# Minibinder variants against a cyanobacterial phosphatase

The target is a dual specificity protein phosphatase from *Synechococcus elongatus*, or possibly one domain of it.

Target sequence: MAIGPLPHDQQRSQFEQAQIQAVLSLCAPHEGPIPAWIQALQWQRCVLPDSHCNRLITVSEIEQAVEQLHQLLQVATPVYIHCIASIERSPLITLAYLCRHRSLDFWEALSHLQQVHNPTRPTDAQMKVLQQYLRTVSSQT

Starting binder, 73 residues: YILVFRTIRLTEPARDEREAERIARREIRRDFRRDGQDPDDYVITLYFKPYRRGGDWFAYYTYRLRPRRRRSQ

Backbone model:
């Protein structure tokens, strides 16, 4: 899987050379345009709030994004998951996915993600909701 | 592995794309060191030529953590 900021039109060859097969966009349409060549891929959108929104992400929203990512990964790899700056939303969902579908311990997953993707900085409130999500899915096994 | 996509704005001027590419490769490694990271611990790839926007040179690159066969000593 791949992670990064909002794609630019100039990056088409970079995505092609990295063999990106699918894209999951976590930002709203008003936050920035998605290049047309991305919309021609296996492209999905799951709008999530960040810390600039007047509301906090919910457990249900985390579940939806994680399961959309999982479904894309079953049919097309690698998947590029992004928001605007790749600081809050896409790192949060990547962390949730690693724990949920790759069975990583939460602190191991966070440490690994921060090492690989240094800008990773979800808010404390977002991390609390993530841990609530993980407790919920853990109780259902 | 996780593949990370990033953009860098070059601080040194370049006359053309080839010079910009050489500068970009140097500045990317400098950015890793400035952030307390050893660039040799990563696989860094610059897939296409740097481009100009607003009078500045920009490069898109990817990186991932270099695979290990055993624990670091």
């Amino acid at each position: 899987m791949a992670i990064g900021p909002l794609p630019h039109d100039q990056q088409r060859s970079q995505f092609e050379q990295a063999q990106i097969q699918a894209v999951l966009s976590l930002c709203a349409p008003h936050e920035g345009p998605i290049p047309a060549w991305i919309q021609a891929l296996q492209w999905q959108r799951c709008v999530l709030p960040d810390s600039h929104c007047n509301r906090l992400i919910t457990v249900s929203e985390i579940e939806q994004a994680v399961e959309q990512l999982h479904q894309l990964l079953q049919v097309a790899t690698p998947v590029y998951i992004h928001c605007i700056a790749s600081i809050e939303r896409s790192p949060l969902i990547t962390l949730a996915y690693l724990c949920r579908h790759r069975s990583l311990d939460f602190w191991e997953a966070l440490s690994h993600l921060q090492q690989v993707h240094n800008p990773t900085r979800p808010t404390d409130a977002q991390m609390k909701v993530l841990q609530q999500y993980l407790r919920t899915v853990s109780s259902q096994t | 592995y996780i593949l990370v996509f990033r953009t860098i704005r070059l601080t040194e001027p370049a006359r053309d794309e080839r010079e910009a590419e050489r500068i970009a490769r140097r500045e990317i490694r400098r950015d890793f060191r400035r952030d307390g990271q050893d660039p040799d611990d990563y696989v860094i790839t610059l897939y296409f030529k740097p481009y100009r926007r607003g009078g500045d040179w920009f490069a898109y690159y990817t990186y991932r953590l270099r695979p290990r066969r055993r624990r670091s000593q």

The site includes the target's N-terminal loop (Met1 to Ile3), a glutamine-rich helix (Gln10 to Ala18) with Ile20 and Tyr80 nearby, and a helix end around Val116. All structures and binding effects here are computed, not measured. Each step makes replacements in the binder, starting from the best design so far, and is compared with that design.

## Step 1: V4I

Binder Val4, in the first strand, rests against target Ile3, Val116 and His117. Isoleucine is predicted to diminish binding, so valine stays. The variant cannot be placed reliably, leaving the cost of the extra carbon unexplained.

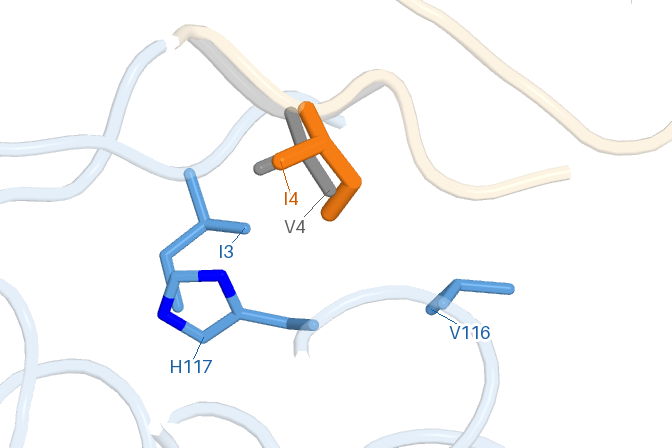
V4I near target Ile3, Val116 and His117, with the old side chain gray, the new one orange and target residues blue. Only one of the repeated predictions is pictured each time, with dashes for its possible hydrogen bonds; the text counts only contacts that most of the models share.

## Step 2: F5L, D35N, Y47N, F48G

Binder Phe5 contacts target Ala2, Gln14, Phe15, Ile20 and Tyr80. The binder's loop aromatics Tyr47 and Phe48 both meet target Gln14, while its Asp35 grazes target Asn118. The set is predicted to boost binding and is carried forward.

Leu5 keeps the backbone hydrogen bond to target Ile3. The new Asn47 hydrogen-bonds to target Gln14 and Gln17, and the backbones of binder Gly48 and Arg6 bond to Gln17 and Gln14 respectively. Polar partners may suit these glutamines better than rings do, though no replacement is isolated here.

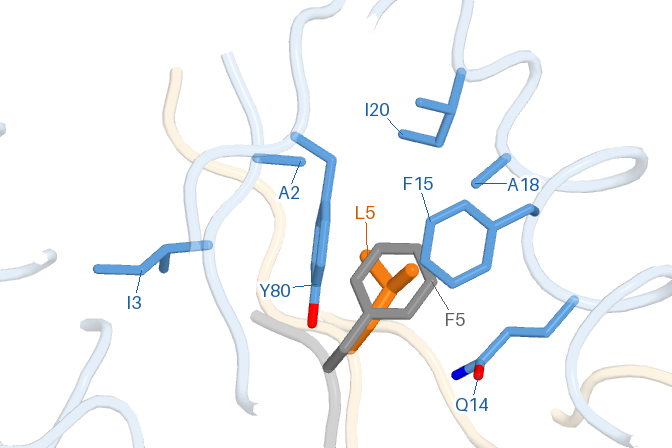
F5L among target Gln14, Phe15, Ile20 and Tyr80.

## Step 3: I2L, L3M, Q37L, N47Q

Binder Ile2 touches target Val116, and binder Leu3 pairs with the target's N-terminal backbone. Binder Gln37 bonds to the target's Gln115 backbone, and binder Asn47 to its Gln14 and Gln17. The combination is predicted to be strongly deleterious and is dropped. Without a dependable model of the complex, the cause remains open.

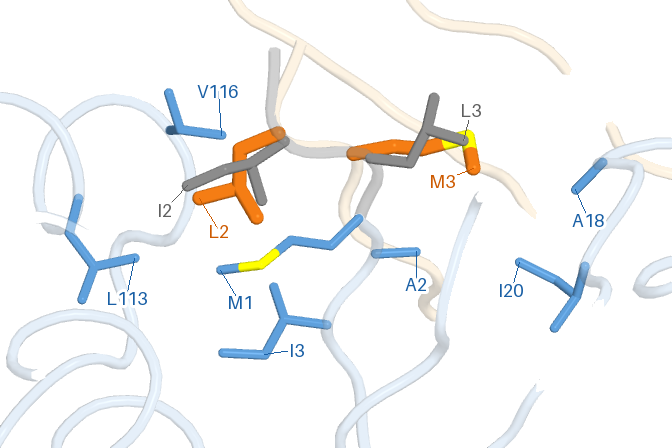
I2L and L3M with target Met1, Ala2, Ile3 and Val116.

## Step 4: L5S, Q37L, R53S, R64V

Binder Leu5 lies against target Gln14, Phe15 and Tyr80, binder Gln37 bonds to target Gln115, and both arginines are peripheral. These replacements are predicted to be very damaging, and none is kept. No reliable pose emerges, but small, polar serine plausibly leaves the target's aromatic patch uncovered.

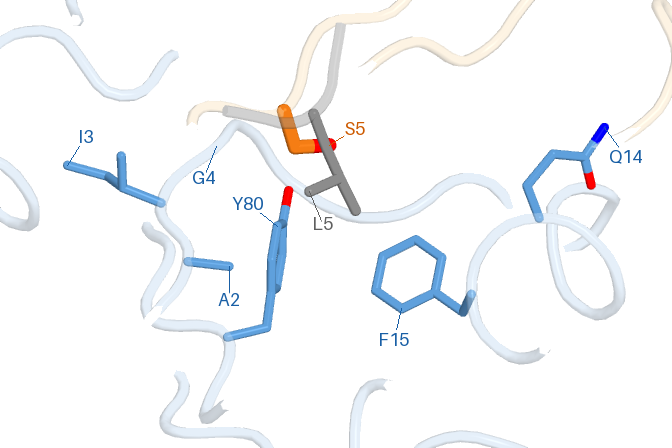
L5S beside target Ile3, Gln14, Phe15 and Tyr80.

## Step 5: L5F

Binder Leu5, on target Gln14, Phe15 and Tyr80, returns to phenylalanine. This is predicted to be neutral, and leucine stays. The ring also reaches target Ala2, Ala18 and Ile20, but binder Arg6 and Gly48 lose their backbone bonds, perhaps offsetting the added packing. The gain in step 2 therefore probably owes more to its other replacements.

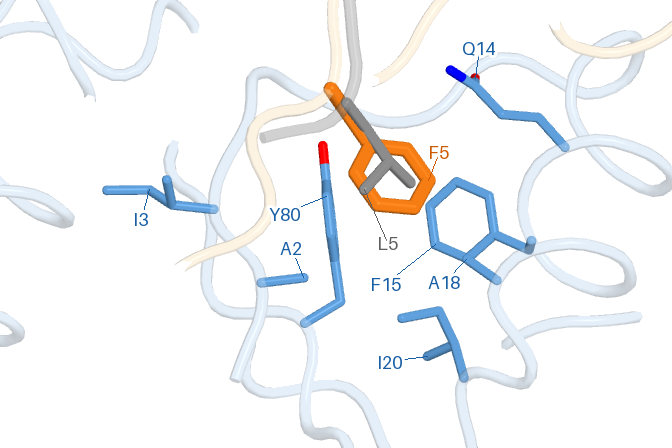
L5F among target Phe15, Ala18, Ile20 and Tyr80.

## Step 6: Y60V

Binder Tyr60, in the fourth strand, leans on target Gln10, Gln11 and Gln14. Valine is predicted to be beneficial and is adopted. It still touches the latter two, while binder Thr7 gains a hydrogen bond to target Gln11 and the binder's Lys49 backbone gains one to target Gln14. Although some other contacts lapse, a smaller side chain may let neighboring polar groups settle against the helix.

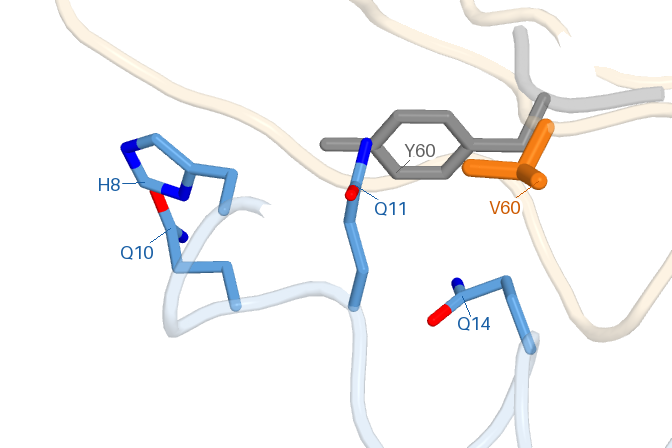
Y60V facing target Gln10, Gln11 and Gln14.

## Step 7: Y63W

Binder Tyr63, in the same strand, rests on target Val116 and hydrogen-bonds to its backbone. Tryptophan is predicted to be deleterious and is set aside. The bond survives but the packing does not, suggesting that the larger ring fits this helix end poorly.

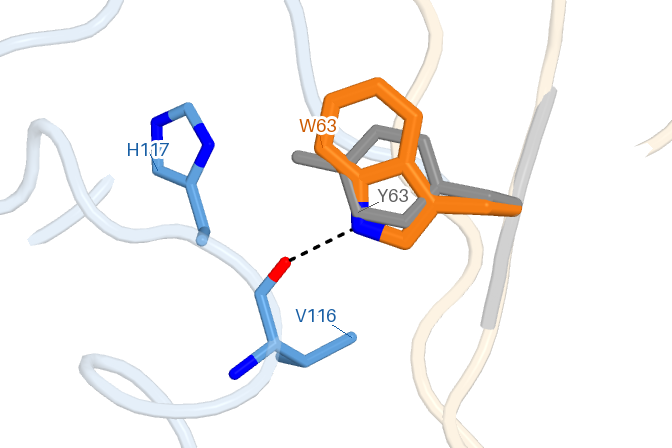
Y63W next to target Val116 and His117.

## Step 8: Q37Y, N47W, G48F, L65V

Binder Asn47 and Gly48 meet target Gln14 and Gln17 respectively. Binder Leu65 covers target Gln115 and Val116, with binder Gln37 at the fringe. The set is predicted to diminish binding sharply and is discarded. The binder adopts another pose, with its Trp47 against target Leu98, His112, Leu113 and Val116 and its Phe48 against target Leu104. The new aromatics may draw the loop toward a more hydrophobic surface.

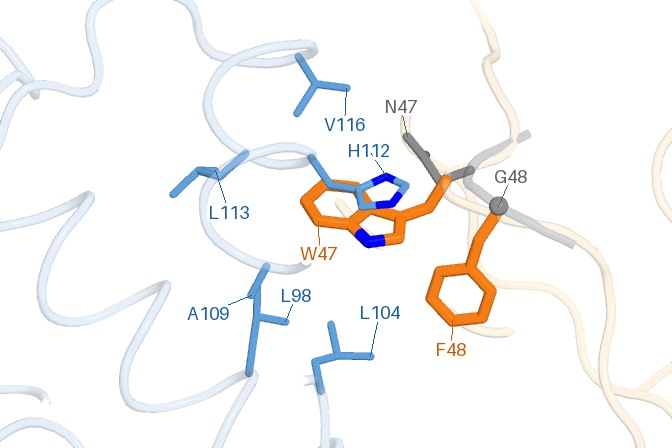
N47W and G48F near target Leu98, Leu104 and His112, with the old binder laid onto the new pose.

## Step 9: R53N, Y63L, R64L

Binder Arg53 now bonds to target His8 and lies against it and Gln10. Binder Tyr63 engages target Val116, which binder Arg64 only brushes. Together the replacements are predicted to be highly damaging and are not retained. Asn53 keeps only the hydrogen bond, and Leu63 only the packing. Taken with step 7, this suggests that position 63 benefits from doing both jobs, though the arginine replacements may contribute.

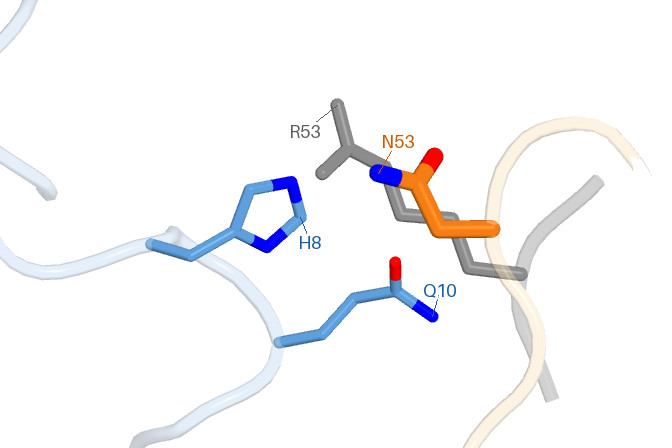
R53N beside target His8 and Gln10.

## Step 10: I2N, L5Y, N47Y, Y63F

Binder Ile2 contacts target Leu98 and Val116, and binder Leu5 target Phe15 and Tyr80. The binder's Asn47 and Tyr63 meet target Gln14 and Val116 respectively. This variant is predicted to be severely deleterious and is dropped. Its placement is uncertain; a polar group at position 2 and the missing hydroxyl at 63 are possible causes.

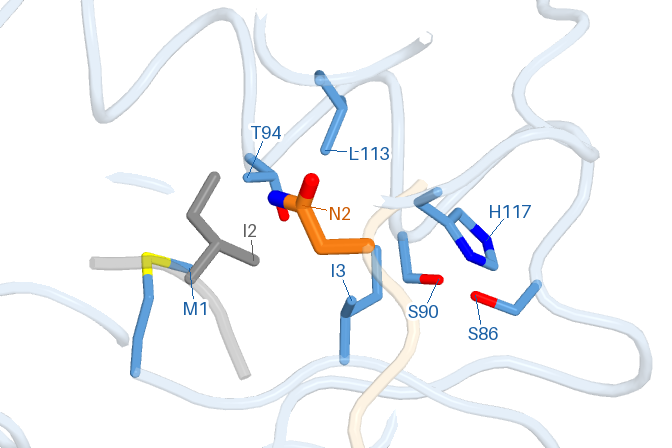
I2N near target Met1, Ile3 and Leu113, with the variant laid onto the earlier design's pose.

## Step 11: F32M, N47D, V60N

Binder Phe32 makes no lasting target contact. Binder Asn47 and Val60 touch target Gln14, and the valine also meets target Gln11. The trio is predicted to be tolerated without gain, so it is not adopted. The new Asp47 bonds to target Gln14, and Asn60 to the target's Gln10 backbone. Packing lost at binder Ile2 and Val4 may cancel these additions.

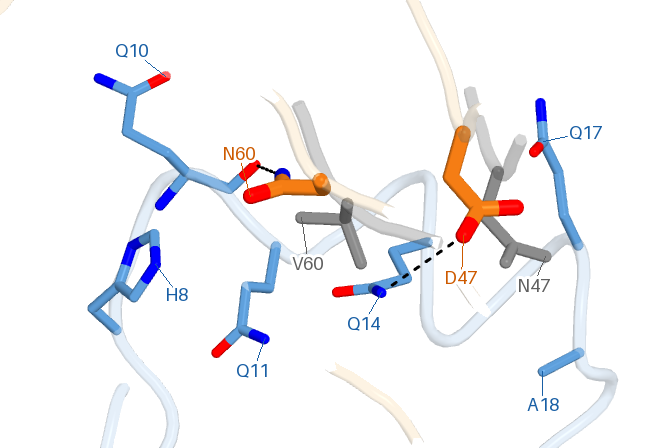
V60N and N47D along target Gln10, Gln11, Gln14 and Gln17.

## Step 12: Y42W, G48S, Y51W, R64E

Binder Tyr42, Gly48 and Tyr51 hydrogen-bond to target Gln115, Gln17 and Gln11 respectively, while binder Arg64 skims target Val116. The replacements are predicted to diminish binding greatly and are rejected. No trustworthy pose shows why, though losing the tyrosine hydroxyls or glycine's flexibility could matter.

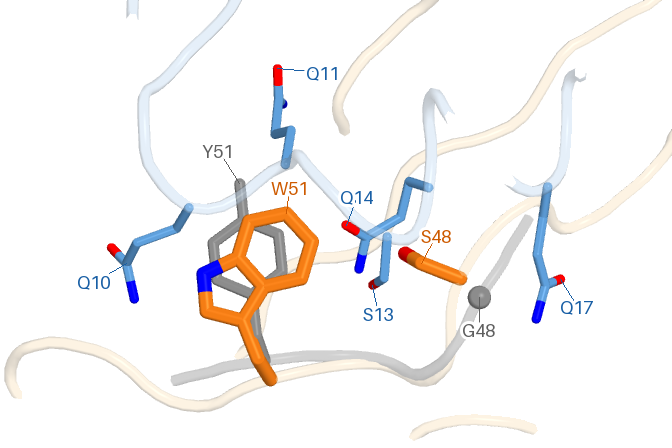
Y51W and G48S near target Gln10, Gln11 and Gln17, with the variant laid onto the earlier design's pose.

## Step 13: Q37F

Binder Gln37, in a loop, scarcely reaches target Gln115 and Asn118. Phenylalanine is predicted to be damaging, so glutamine remains. The ring settles on target Asn118, while binder Ile2 loses touch with target Leu98. Accommodating the ring may shift the binder unfavorably.

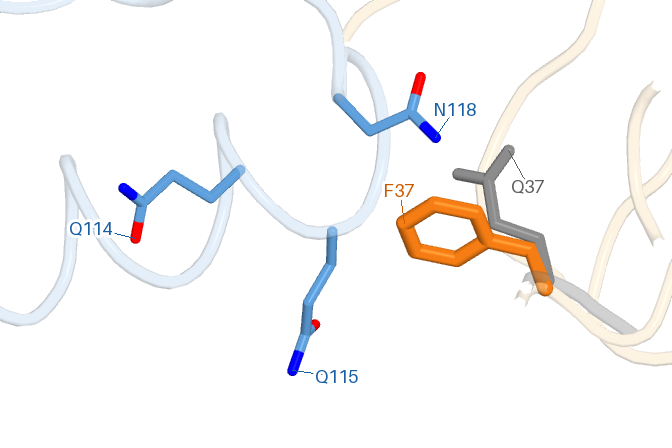
Q37F beside target Gln114, Gln115 and Asn118.

## Step 14: Y1N

Binder Tyr1 makes only glancing contact with target Met1. Asparagine is predicted to be advantageous and joins the best design so far. It is equally peripheral, so the contacts do not explain the gain.

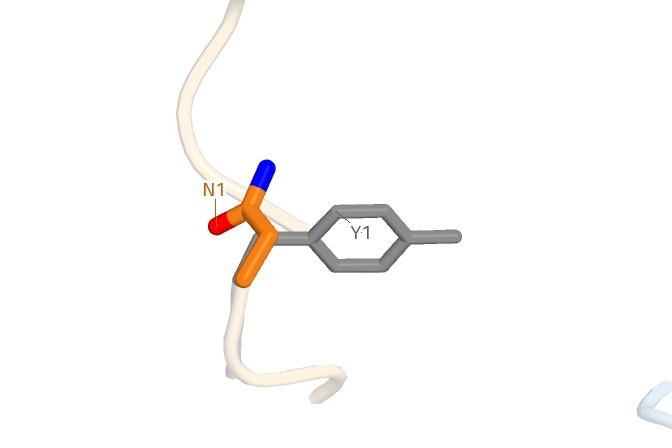
Y1N, with no target residue close enough to be drawn.

## Step 15: V4I

In the updated binder, Val4 again sits against target Ile3, Val116 and His117. This time isoleucine is predicted to be neutral, and valine stays. Ile4 keeps the latter two contacts, while some packing elsewhere lapses. The contrast with step 1 suggests that the effect depends on the surrounding sequence.

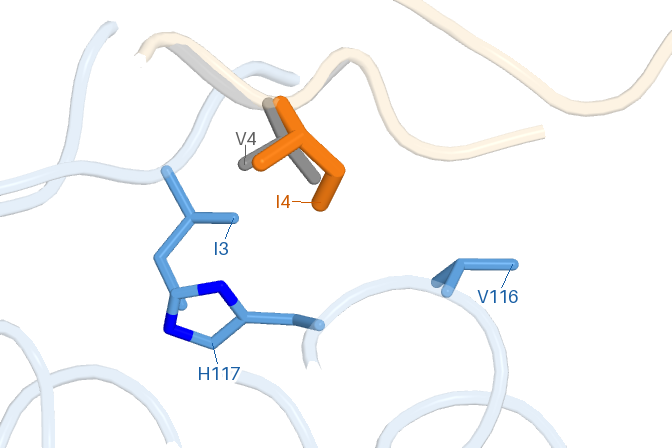
V4I with target Ile3, Val116 and His117.

## Step 16: L3A, K49Y, V60N

Binder Leu3 pairs with the backbone of target Met1 and Ile3 and touches target Ala2. The binder's Lys49 backbone bonds to target Gln14, and its Val60 contacts target Gln11 and Gln14. This combination is predicted to boost binding and is carried forward.

Ala3 preserves the pairing, Tyr49 has no steady contact, and Asn60 bonds to the target's Gln10 backbone. Binder Leu5 and Arg6 regain target Gln14, and binder Thr7 switches to target His8. Similar contacts accompanied V60N in step 11 without a gain, so it cannot take sole credit.

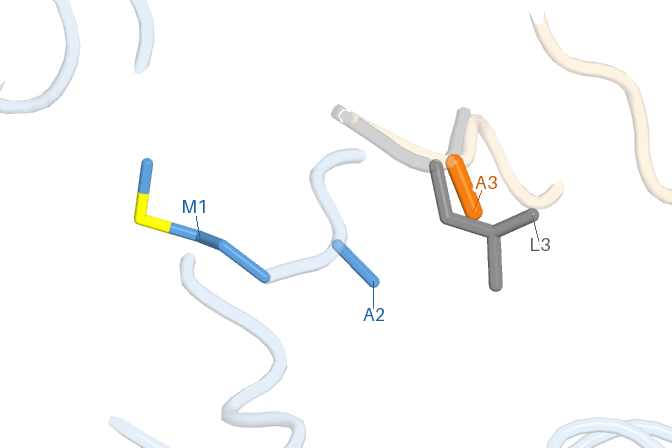
L3A alongside target Met1 and Ala2.

## Step 17: Q37L

Binder Gln37 now bonds to the target's Gln115 backbone and rests on its Asn118. Leucine is predicted to be tolerated, with no advantage, and is not kept. Only the packing persists, so the bond seems dispensable here. Other replacements probably drove the losses in steps 3 and 4, although the surrounding sequence differed.

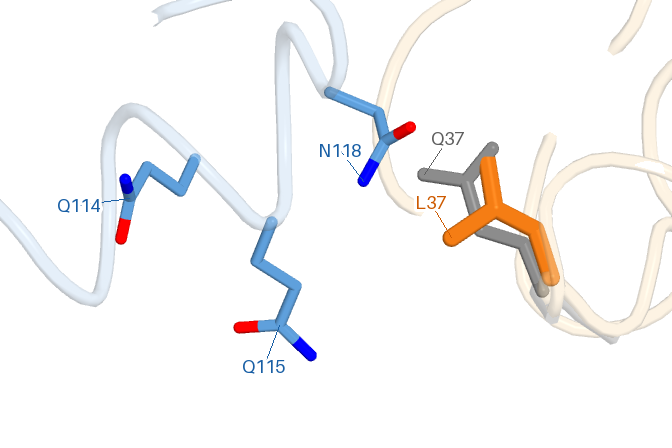
Q37L near target Gln114, Gln115 and Asn118.

## Step 18: I2W, A3L, L5V, R6S

Binder Ile2 touches target Met1 and Val116, and binder Leu5 spans target Gln14, Phe15, Ala18, Ile20 and Tyr80. Binder Ala3 and Arg6 bond through their backbones. The set is predicted to be strongly deleterious and is dropped. Those backbone bonds hold, but Val5 no longer reaches target Ala18 or Ile20, and binder Thr62 loses its bond to target Gln14. These losses may outweigh Trp2's added contacts with target Thr94 and Leu98.

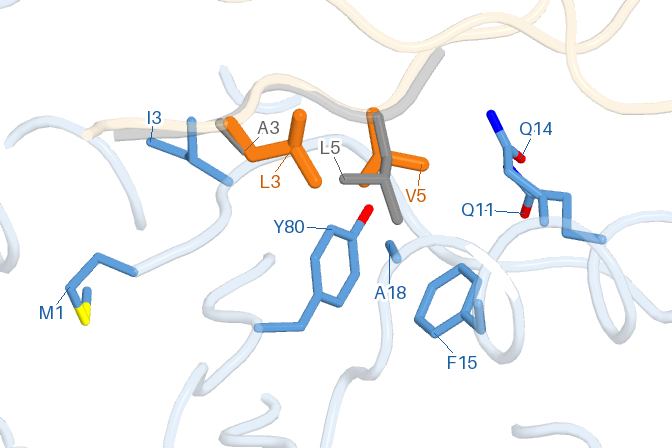
L5V and A3L with target Met1, Ile3, Phe15 and Tyr80.

## The best design overall

The design from step 16 ranks highest. Relative to the start it carries Y1N, L3A, F5L, D35N, Y47N, F48G, K49Y and Y60N, which together are predicted to boost binding greatly.

Final sequence: NIAVLRTIRLTEPARDEREAERIARREIRRDFRRNGQDPDDYVITLNGYPYRRGGDWFANYTYRLRPRRRRSQ

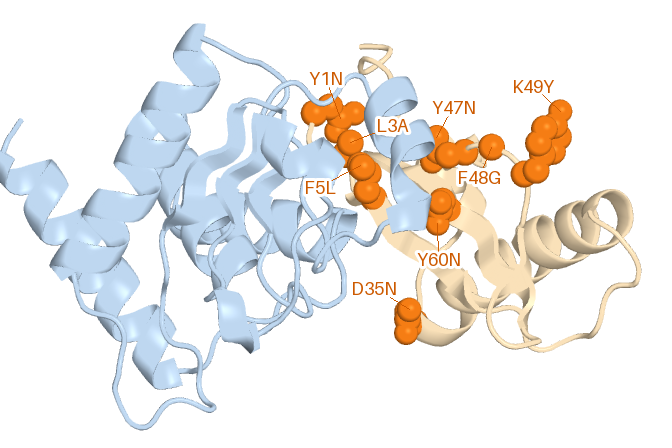
The final complex, with the target pale blue, the binder pale orange and side chains that differ from the start as orange spheres.

## What the predictions favor

The predictions favor a binder whose positions 3 and 5 pair with the target's N-terminal backbone; alanine suffices at 3. Position 5 suits leucine or phenylalanine, hydrophobic and long enough to cover target Phe15, Ile20 and Tyr80. Aliphatic side chains at binder positions 2, 4 and 65 surround target Val116. Tyrosine is preferred at 63, although its contact is not evident in the final model, and binder Tyr42 bonds to the target's Gln115 backbone.

Along the glutamine-rich helix, the favored design uses compact hydrogen-bonding residues, with asparagine at binder positions 47 and 60 and glycine at 48. Valine also serves at 60.

Single replacements argue against tyrosine at 60 or 1, tryptophan at 63 and phenylalanine at 37. Combined replacements argue, less certainly, against aromatics at 47 and 48 and short or polar side chains at 2 and 5.